# Minibinder substitutions against a Vibrio Mov34/MPN/PAD-1 family protein

The target is a Mov34/MPN/PAD-1 family protein from the Vibrio harveyi group.

Target sequence: MQPLVIDIFCGSYVVIEPEVIKTISRYKQLSVGDTEAGGILIGCYKGRHLHISYATSPGPKDKATRVRFMRNCDSHWNIALIKWKKSNFKQTFIGDWHTHPEDYPTPSSIDYYYWNKNLPENKDSIVIIQGRKGIWIGHCNHDKKINVIYE

Starting binder: SLAEKFVERVKGELPPKYLDLLKKFVEELERRIKEAYEKGEDLIDVLFDFEKEVDKKLVEMDPKDPIIKKLADLFDMFQEELEKELFGQ

Predicted starting complex, target first:
């Protein structure tokens, strides 16, 4: 499996390792009763490029319905801290992901609300929504403007 | 109301039994949101709690039945319309 390489314009790229896609795809909502899943994305900023190498999985304190995922478990941050230390402070939080129950997802109004509220200021982030058949990927720039980069 | 307009718009998409159930879902959600708004309560907590109730009902019905999937899709559509009113830009 090859990395996913996405042009985010102005000569910058996002590289997403296949293990990230594999982890996220495990949580597709294939049955009506399946709840949303989610986690954070971990990777590094390489000049103007973004390299995503890990996606955390839902933890036991996370909360979900069919149409909502609320990240509440300390495991996500603990994993980020461990990877940050082991990488000589190079690997860090770089975005988040969650699933949607529809085939070809687009962000909800609440997805945009939480991204605006929770994504860090002054850093680029990548946000991923996994549907049943398609994947939606957005880039949030340092001013918190979000543009679709893959769908 | 948003609930009444929505049910009228989609009334041809479900058999009467399931249309009645959809109507109950969307009217109850609208009622809870209005009440929470008036009391200054956290609207996302209200949404999350009601979503759990609907999820339980959907699982108790036959979730592989295309009609139950359609019911869920229509409720989700209403919920996004309501959320756009509450949290939209």
């Amino acid at each position: 499996m090859q990395p996913l390489v996405i042009d985010i314009f102005c000569g910058s790229y996002v590289v997403i390792e296949p293990e990230v896609i594999k982890t996220i795809s495990r949580y597709k909502q294939l049955s009506v009763g399946d709840t949303e899943a989610g986690g954070i994305l971990i990777g590094c900023y390489k000049g103007r490029h973004l390299h995503i190498s890990y996606a955390t999985s839902p933890g036991p304190k996370d909360k979900a319905t069919r149409v909502r995922f609320m990240r509440n478990c300390d495991s996500h941050w603990n994993i980020a801290l461990i990877k940050w230390k082991k990488s000589n402070f190079k690997q860090t939080f770089i975005g988040d992901w969650h699933t949607h129950p529809e085939d070809y997802p687009t962000p909800s109004s609440i997805d945009y609300y939480y991204w605006n509220k929770n994504l860090p200021e002054n850093k680029d982030s990548i946000v991923i929504i996994q549907g049943r058949k398609g994947i939606w990927i957005g880039h949030c720039n340092h001013d918190k403007k979000i543009n679709v980069i893959y769908e | 109301s948003l609930a009444e307009k929505f049910v009228e718009r989609v009334k041809g998409e479900l058999p009467p039994k399931y249309l009645d159930l959809l109507k109950k879902f969307v009217e109850e959600l609208e009622r809870r949101i209005k009440e929470a708004y008036e009391k200054g309560e956290d609207l996302i907590d209200v949404l999350f709690d009601f979503e759990k109730e609907v999820d339980k009902k959907l699982v108790e019905m036959d979730p592989k039945d295309p009609i139950i999937k359609k019911l869920a899709d229509l409720f989700d559509m209403f919920q996004e319309e309501l959320e756009k009113e509450l949290f939209g830009q």

All structures and outcomes here come from computation, and no affinity has been measured.

## Trial 1

With D to Q at position 55, predicted affinity falls sharply relative to the parent, the best design so far. Binder D55, in helix 3, forms a salt bridge with target R66 and hydrogen-bonds to its backbone. The variant cannot be placed reliably, perhaps because the longer, neutral glutamine fits poorly against R66. The starting design remains the parent.

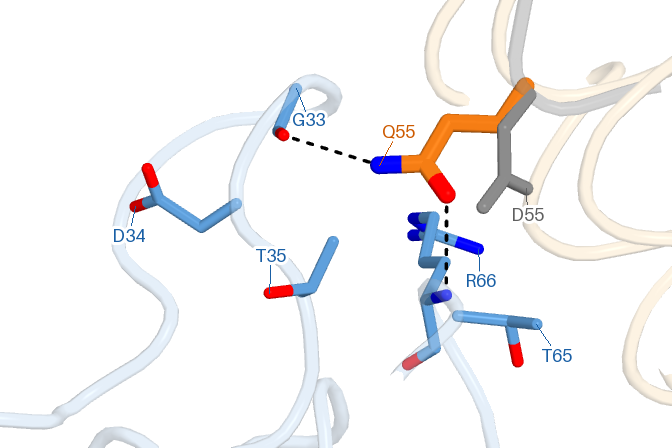
D to Q at position 55 near target T65 and R66, with the old side chain gray, the new one orange and target residues blue. Each close-up shows one of several predicted models, with close polar atoms joined by dashes; the text counts only contacts that most of the models share.

## Trial 2

This trial logs E to L at position 51 and F to L at position 87. Predicted affinity is much worse, and the pair is dropped. Binder E51 hydrogen-bonds to target T65 and pairs with R68, while binder F87, in helix 4, rests on target I110 and Y113. Leucine offers neither the charge nor the ring, and no dependable pose emerges.

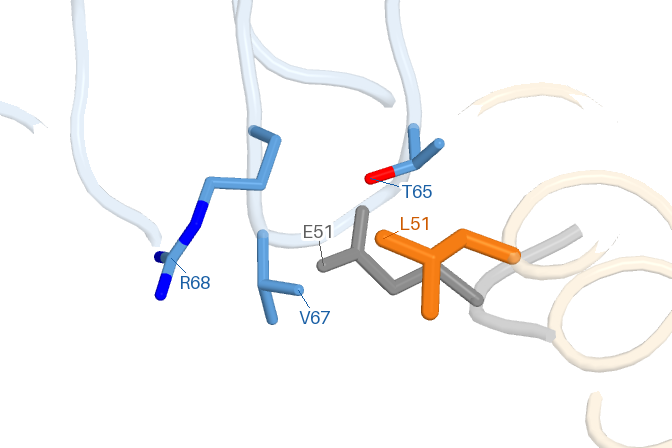
E to L at position 51, beside target T65, V67 and R68.

## Trial 3

Introduced together, A to Q at position 72 and Q to N at position 79 severely compromise predicted affinity, so neither is kept. Binder A72 only grazes target V32 and R66, as binder Q79 does V67 and R68. Such light contacts do not explain why the pose becomes uncertain, though position 72 may lack room for glutamine.

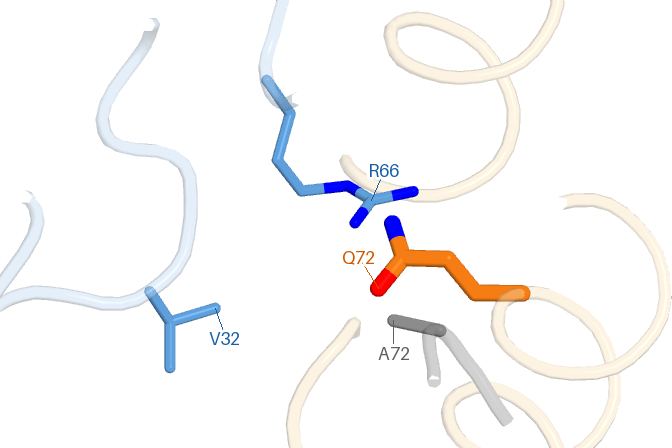
A to Q at position 72, beside target V32 and R66.

## Trial 4

Per the model, binding after I to W at position 44, L to E at position 47 and E to D at position 51 moves far downward. Binder I44 lies against target Y114, and binder L47 brushes target I110. Added bulk, a charge beside a hydrophobic residue or a shorter acid at 51 could each contribute. No reliable complex is predicted, and the parent stands.

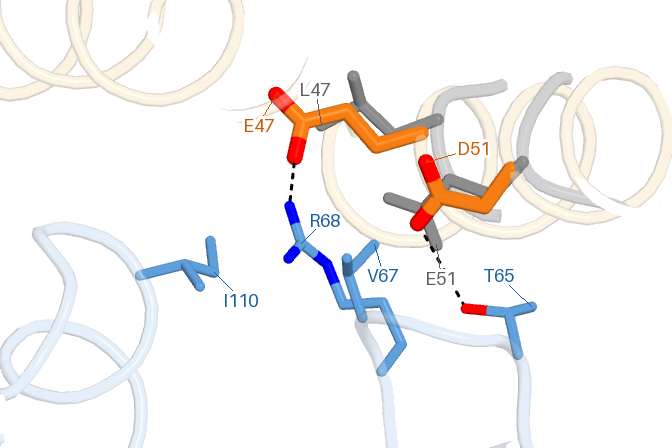
E to D at position 51 and L to E at position 47, with target T65, R68 and I110.

## Trial 5

The variant with K to L at position 52 and D to A at position 76 is predicted to bind more tightly and becomes the parent. Binder L52 settles against target T65, which the lysine hardly reached. Binder A76 gives up the aspartate's salt bridge to target R66 and only skims V67.

The contacts around target R66 rearrange: binder D73 gains a salt bridge and A72 a close contact, while D55 loses its salt bridge and L58 its contact. Either the new nonpolar packing or this rearrangement could account for the gain.

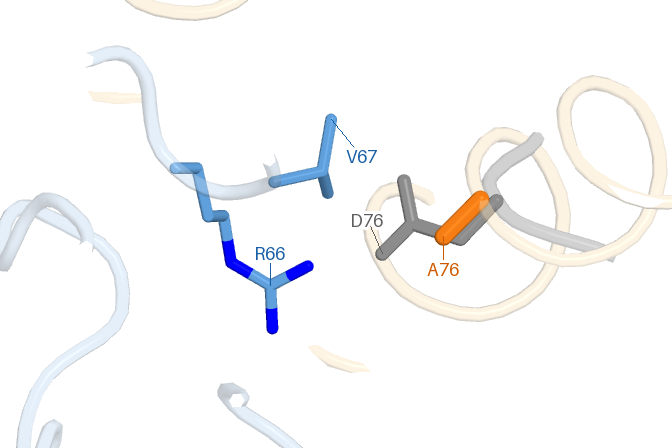
D to A at position 76, beside target R66 and V67.

## Trial 6

If we introduce F to G at position 48, E to D at position 51 and E to V at position 83, we see far looser predicted binding and keep the parent. Binder F48 covers target K63, A64, T65, R68 and M70, and binder E83 pairs with R68. Glycine strips away the ring and may destabilize helix 3, while valine removes the charge. The model settles on no clear pose.

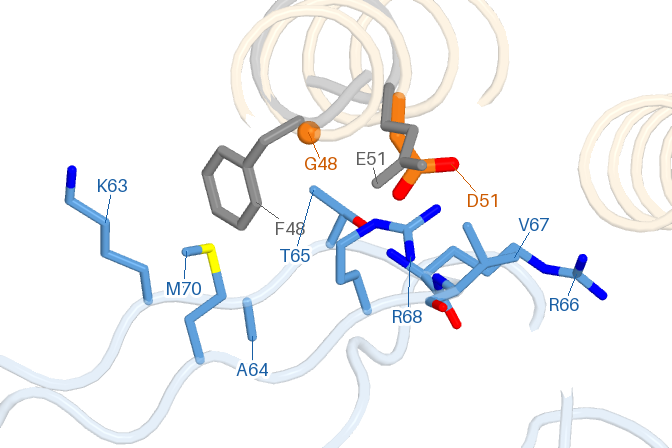
F to G at position 48 and E to D at position 51, overlaid on the earlier design's pose near target T65, R68 and M70.

## Trial 7

With L to V at position 47, L to E at position 58 and A to I at position 76, affinity will probably drop steeply, so the set is discarded. The original residues only skim the target, at R68 and I110, V32, and V67 respectively. These contacts do not explain the loss of a reliable pose, although valine and isoleucine suit helices less well than leucine and alanine.

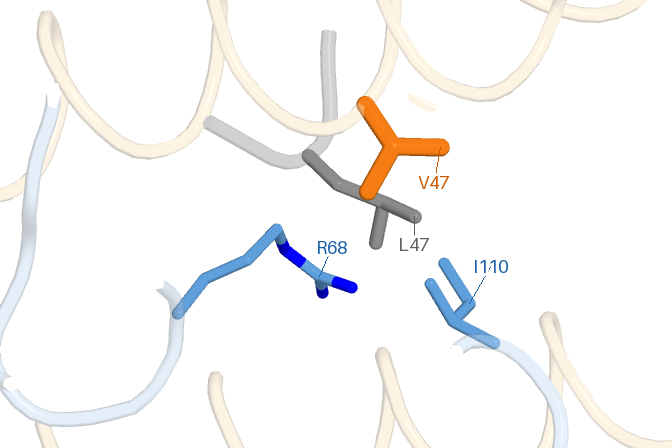
L to V at position 47, near target R68 and I110.

## Trial 8

Next logged are E to A at position 51 and Q to Y at position 79. Predicted affinity worsens greatly, and the parent stays. Binder A51 still touches target T65 but loses the hydrogen bond to it and the salt bridge to R68. Binder Y79 leans on target V67.

Further off, binder E80 loses its hydrogen bonds to target S109, and binder F87 leaves Y113. New links from binder A72 to target R66 and binder D73 to target R132 apparently do not compensate.

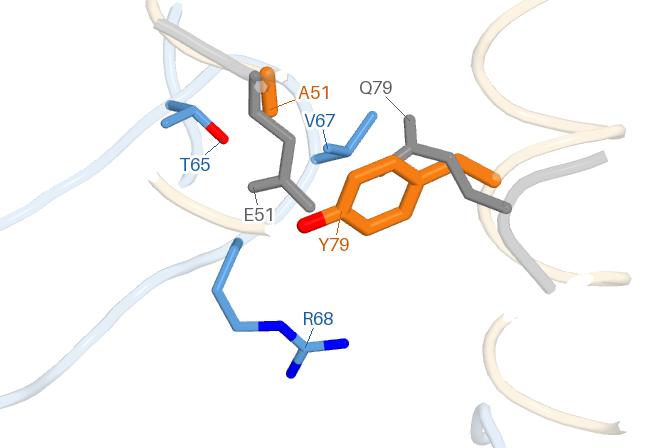
E to A at position 51 and Q to Y at position 79, with target T65, V67 and R68.

## Trial 9

Introducing E to D at positions 51 and 83 and K to L at position 84 gives a weaker predicted affinity, and the variant is set aside. Both aspartates keep their salt bridges to target R68, but binder D51 no longer lies against V67 and R68, and D83 no longer against I110. Binder L84 gains contact with target S109, while A72 loses R66. The glutamates' extra length may matter as well as their charge.

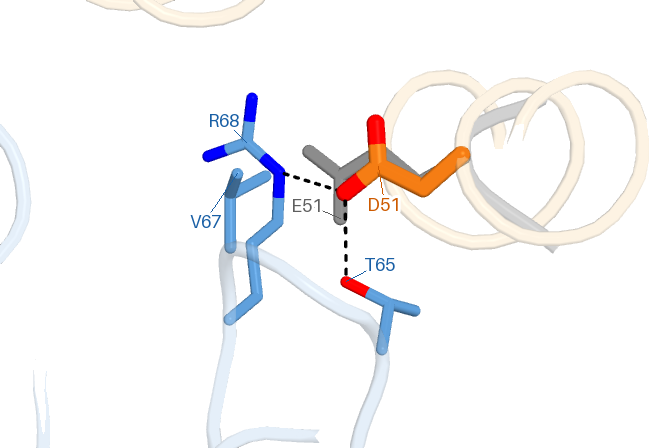
E to D at position 51, beside target T65, V67 and R68.

## Trial 10

Per the model, K to R at position 69 moves binding upward, making this variant the parent. The binder's lysine touches target V32 and sits near the like charge of R132. Arginine keeps V32, lies against R132 and hydrogen-bonds to the backbone of target L30. Its broad, flat end seems to gain enough contact to outweigh repulsion from target R66 and R132.

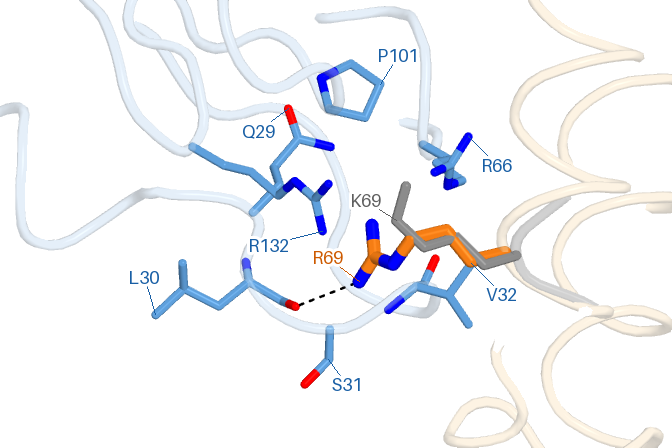
K to R at position 69, among target L30, V32, R66 and R132.

## Trial 11

The variant carrying Q to V at position 79 and E to M at position 80 is expected to bind far less tightly and is not kept. Binder E80 touches target S108 and hydrogen-bonds to the side chain and backbone of S109. Methionine cannot replace those bonds, though valine may share the blame. The pose is uncertain.

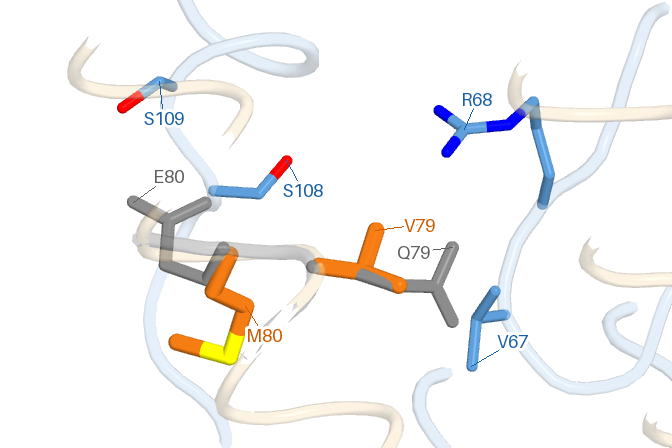
E to M at position 80 and Q to V at position 79, overlaid on the earlier design's pose near target V67, S108 and S109.

## Trial 12

If we introduce L to I at position 47 and F to M at position 87, modelled binding becomes much looser, so the parent holds. Both changes stay hydrophobic, yet no dependable pose results. As in trial 2, the binder loses the ring against target I110 and Y113, which hints that shape matters, but neither trial isolates it.

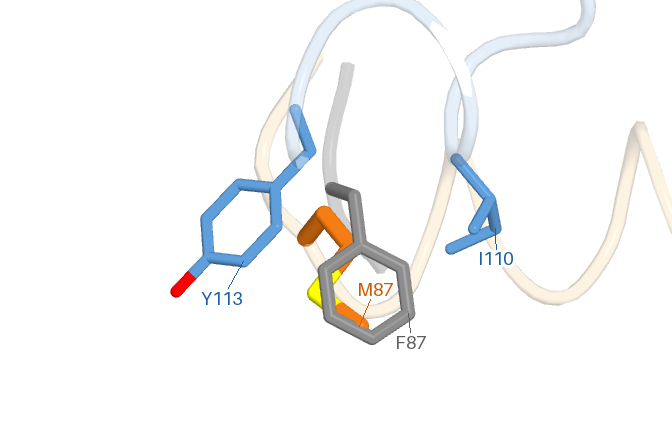
F to M at position 87, beside target I110 and Y113.

## Trial 13

With F to N at position 48, affinity is predicted to fall drastically, and the substitution is dropped. The variant has no trustworthy placement. Small, polar asparagine probably cannot cover the target strand surface from K63 to M70 as the phenyl ring does. This lone change confirms the importance of binder F48 in the model.

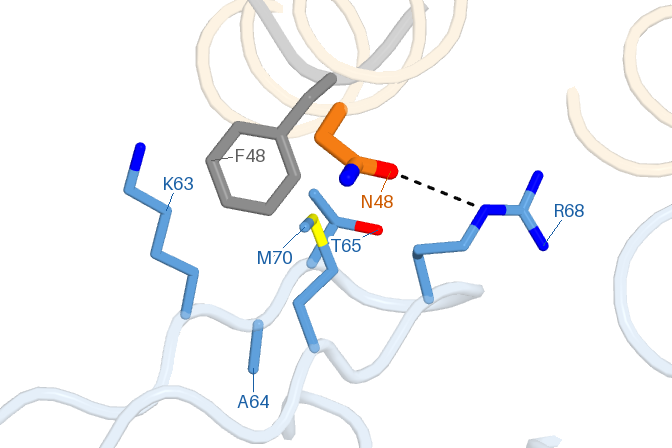
F to N at position 48, against target K63, A64, T65, R68 and M70.

## Trial 14

Logged here are D to N at position 55 and R to Y at position 69. Predicted affinity is far worse, and the parent is unchanged. Binder D55 bonds to the backbone of target R66, and binder R69 to that of L30. Without a reliable pose the effects cannot be separated, but trial 1 also replaces D55 with an amide and loses heavily.

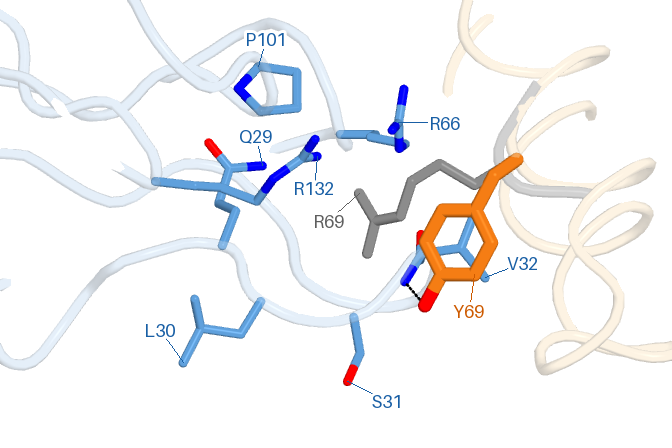
R to Y at position 69, near target L30, V32 and R132.

## Trial 15

Together, R to H at position 69 and D to Q at position 73 leave predicted affinity badly compromised, and both are discarded. Histidine has less reach toward target L30, and glutamine cannot keep binder D73's salt bridge to target R66. Either could explain why no clear pose is found.

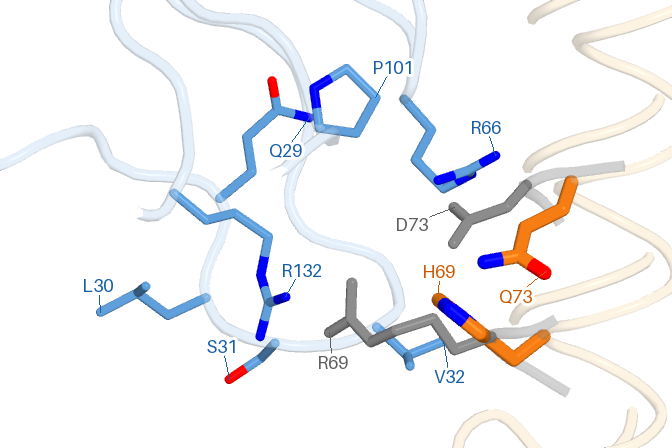
R to H at position 69 and D to Q at position 73, with target L30, R66 and R132.

## Trial 16

In the model, binding after V to T at position 59 and E to Q at position 80 moves steeply downward, and the parent remains. Binder V59 scarcely reaches target G33, and glutamine could in principle still hydrogen-bond to target S109. The contacts leave the unreliable pose unexplained, though position 80 loses its charge here, as in trial 11.

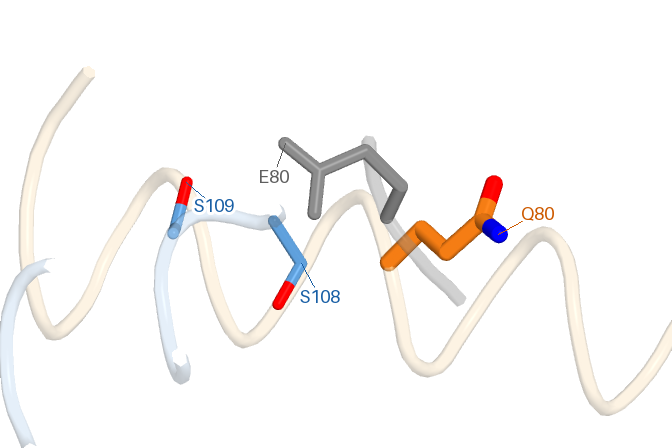
E to Q at position 80, beside target S108 and S109.

## Trial 17

The variant with R to F at position 69, Q to H at position 79 and E to K at position 80 is predicted to bind more tightly and becomes the parent. Binder F69 trades a hydrogen bond for contact across target L30, S31, V32 and R132, without charge repulsion. Binder H79 rests on target V67. Binder K80 leaves target S109 to form a salt bridge with E102 and hydrogen bonds with T106.

Binder I44 also reaches target Y113, I68 reaches V32, and D73 pairs with R132. Binder E51 loses its polar links to target T65 and R68, so these appear dispensable here. No one substitution can take the credit.

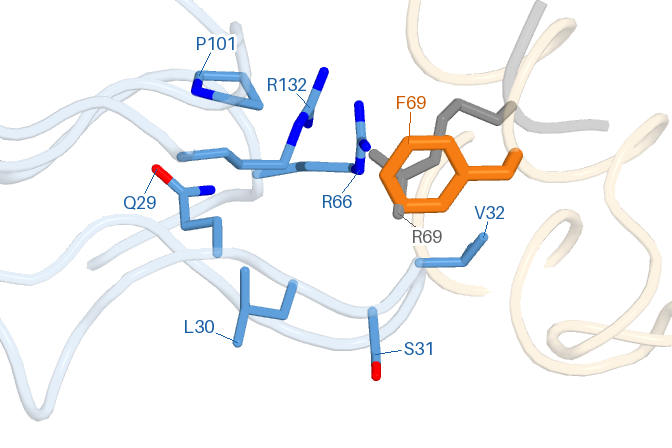
R to F at position 69, among target L30, S31, V32 and R132.

## Trial 18

If we introduce L to M at position 47, F to R at position 69 and F to Y at position 75, predicted binding loosens, so the parent is retained. Binder position 47 still only brushes target I110, and 75 makes no steady target contact. Binder R69 loses the ring's contacts with target L30 and S31 and restores a like charge beside R132. Binder I68 leaves target V32, and A72 leaves R66. This points to position 69, without isolating it.

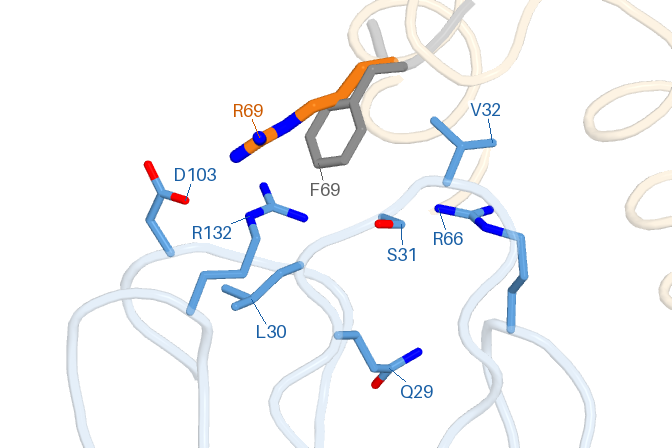
F to R at position 69, near target L30, V32 and R132.

## The final design

The best design overall is that of trial 17, with a confidently modelled interface and far better predicted binding than the start. It carries L52, F69, A76, H79 and K80.

Final binder: SLAEKFVERVKGELPPKYLDLLKKFVEELERRIKEAYEKGEDLIDVLFDFELEVDKKLVEMDPKDPIIFKLADLFAMFHKELEKELFGQ

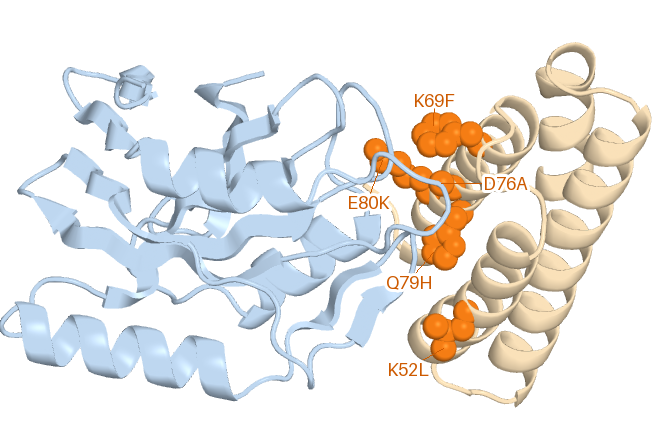
The final complex, with the target pale blue, the binder pale orange and side chains that differ from the start as orange spheres.

## What the target wants

The predictions favor hydrophobic cover at several sites: binder F48 on the target strand surface around T65 and M70, L52 on T65, and I44 and F87 around I110, Y113 and Y114. At binder position 69 they favor a broad side chain against target L30 to V32. Arginine beats lysine, and phenylalanine appears better still, although tyrosine and histidine lose alongside other changes.

They also favor acids facing the target's arginines: binder D55 at the R66 backbone, D73 between R66 and R132, and E83 at R68. Binder position 80 seems to suit a long, charged side chain, either glutamate toward target S109 or lysine toward E102 and T106. Every variant replacing binder E51 fares worse, though none changes it alone.

The clearest things to avoid are asparagine at binder position 48 and glutamine at 55. Combined substitutions also caution against shortening E51 or E83, removing the ring at 87, and neutralizing 73 or 80.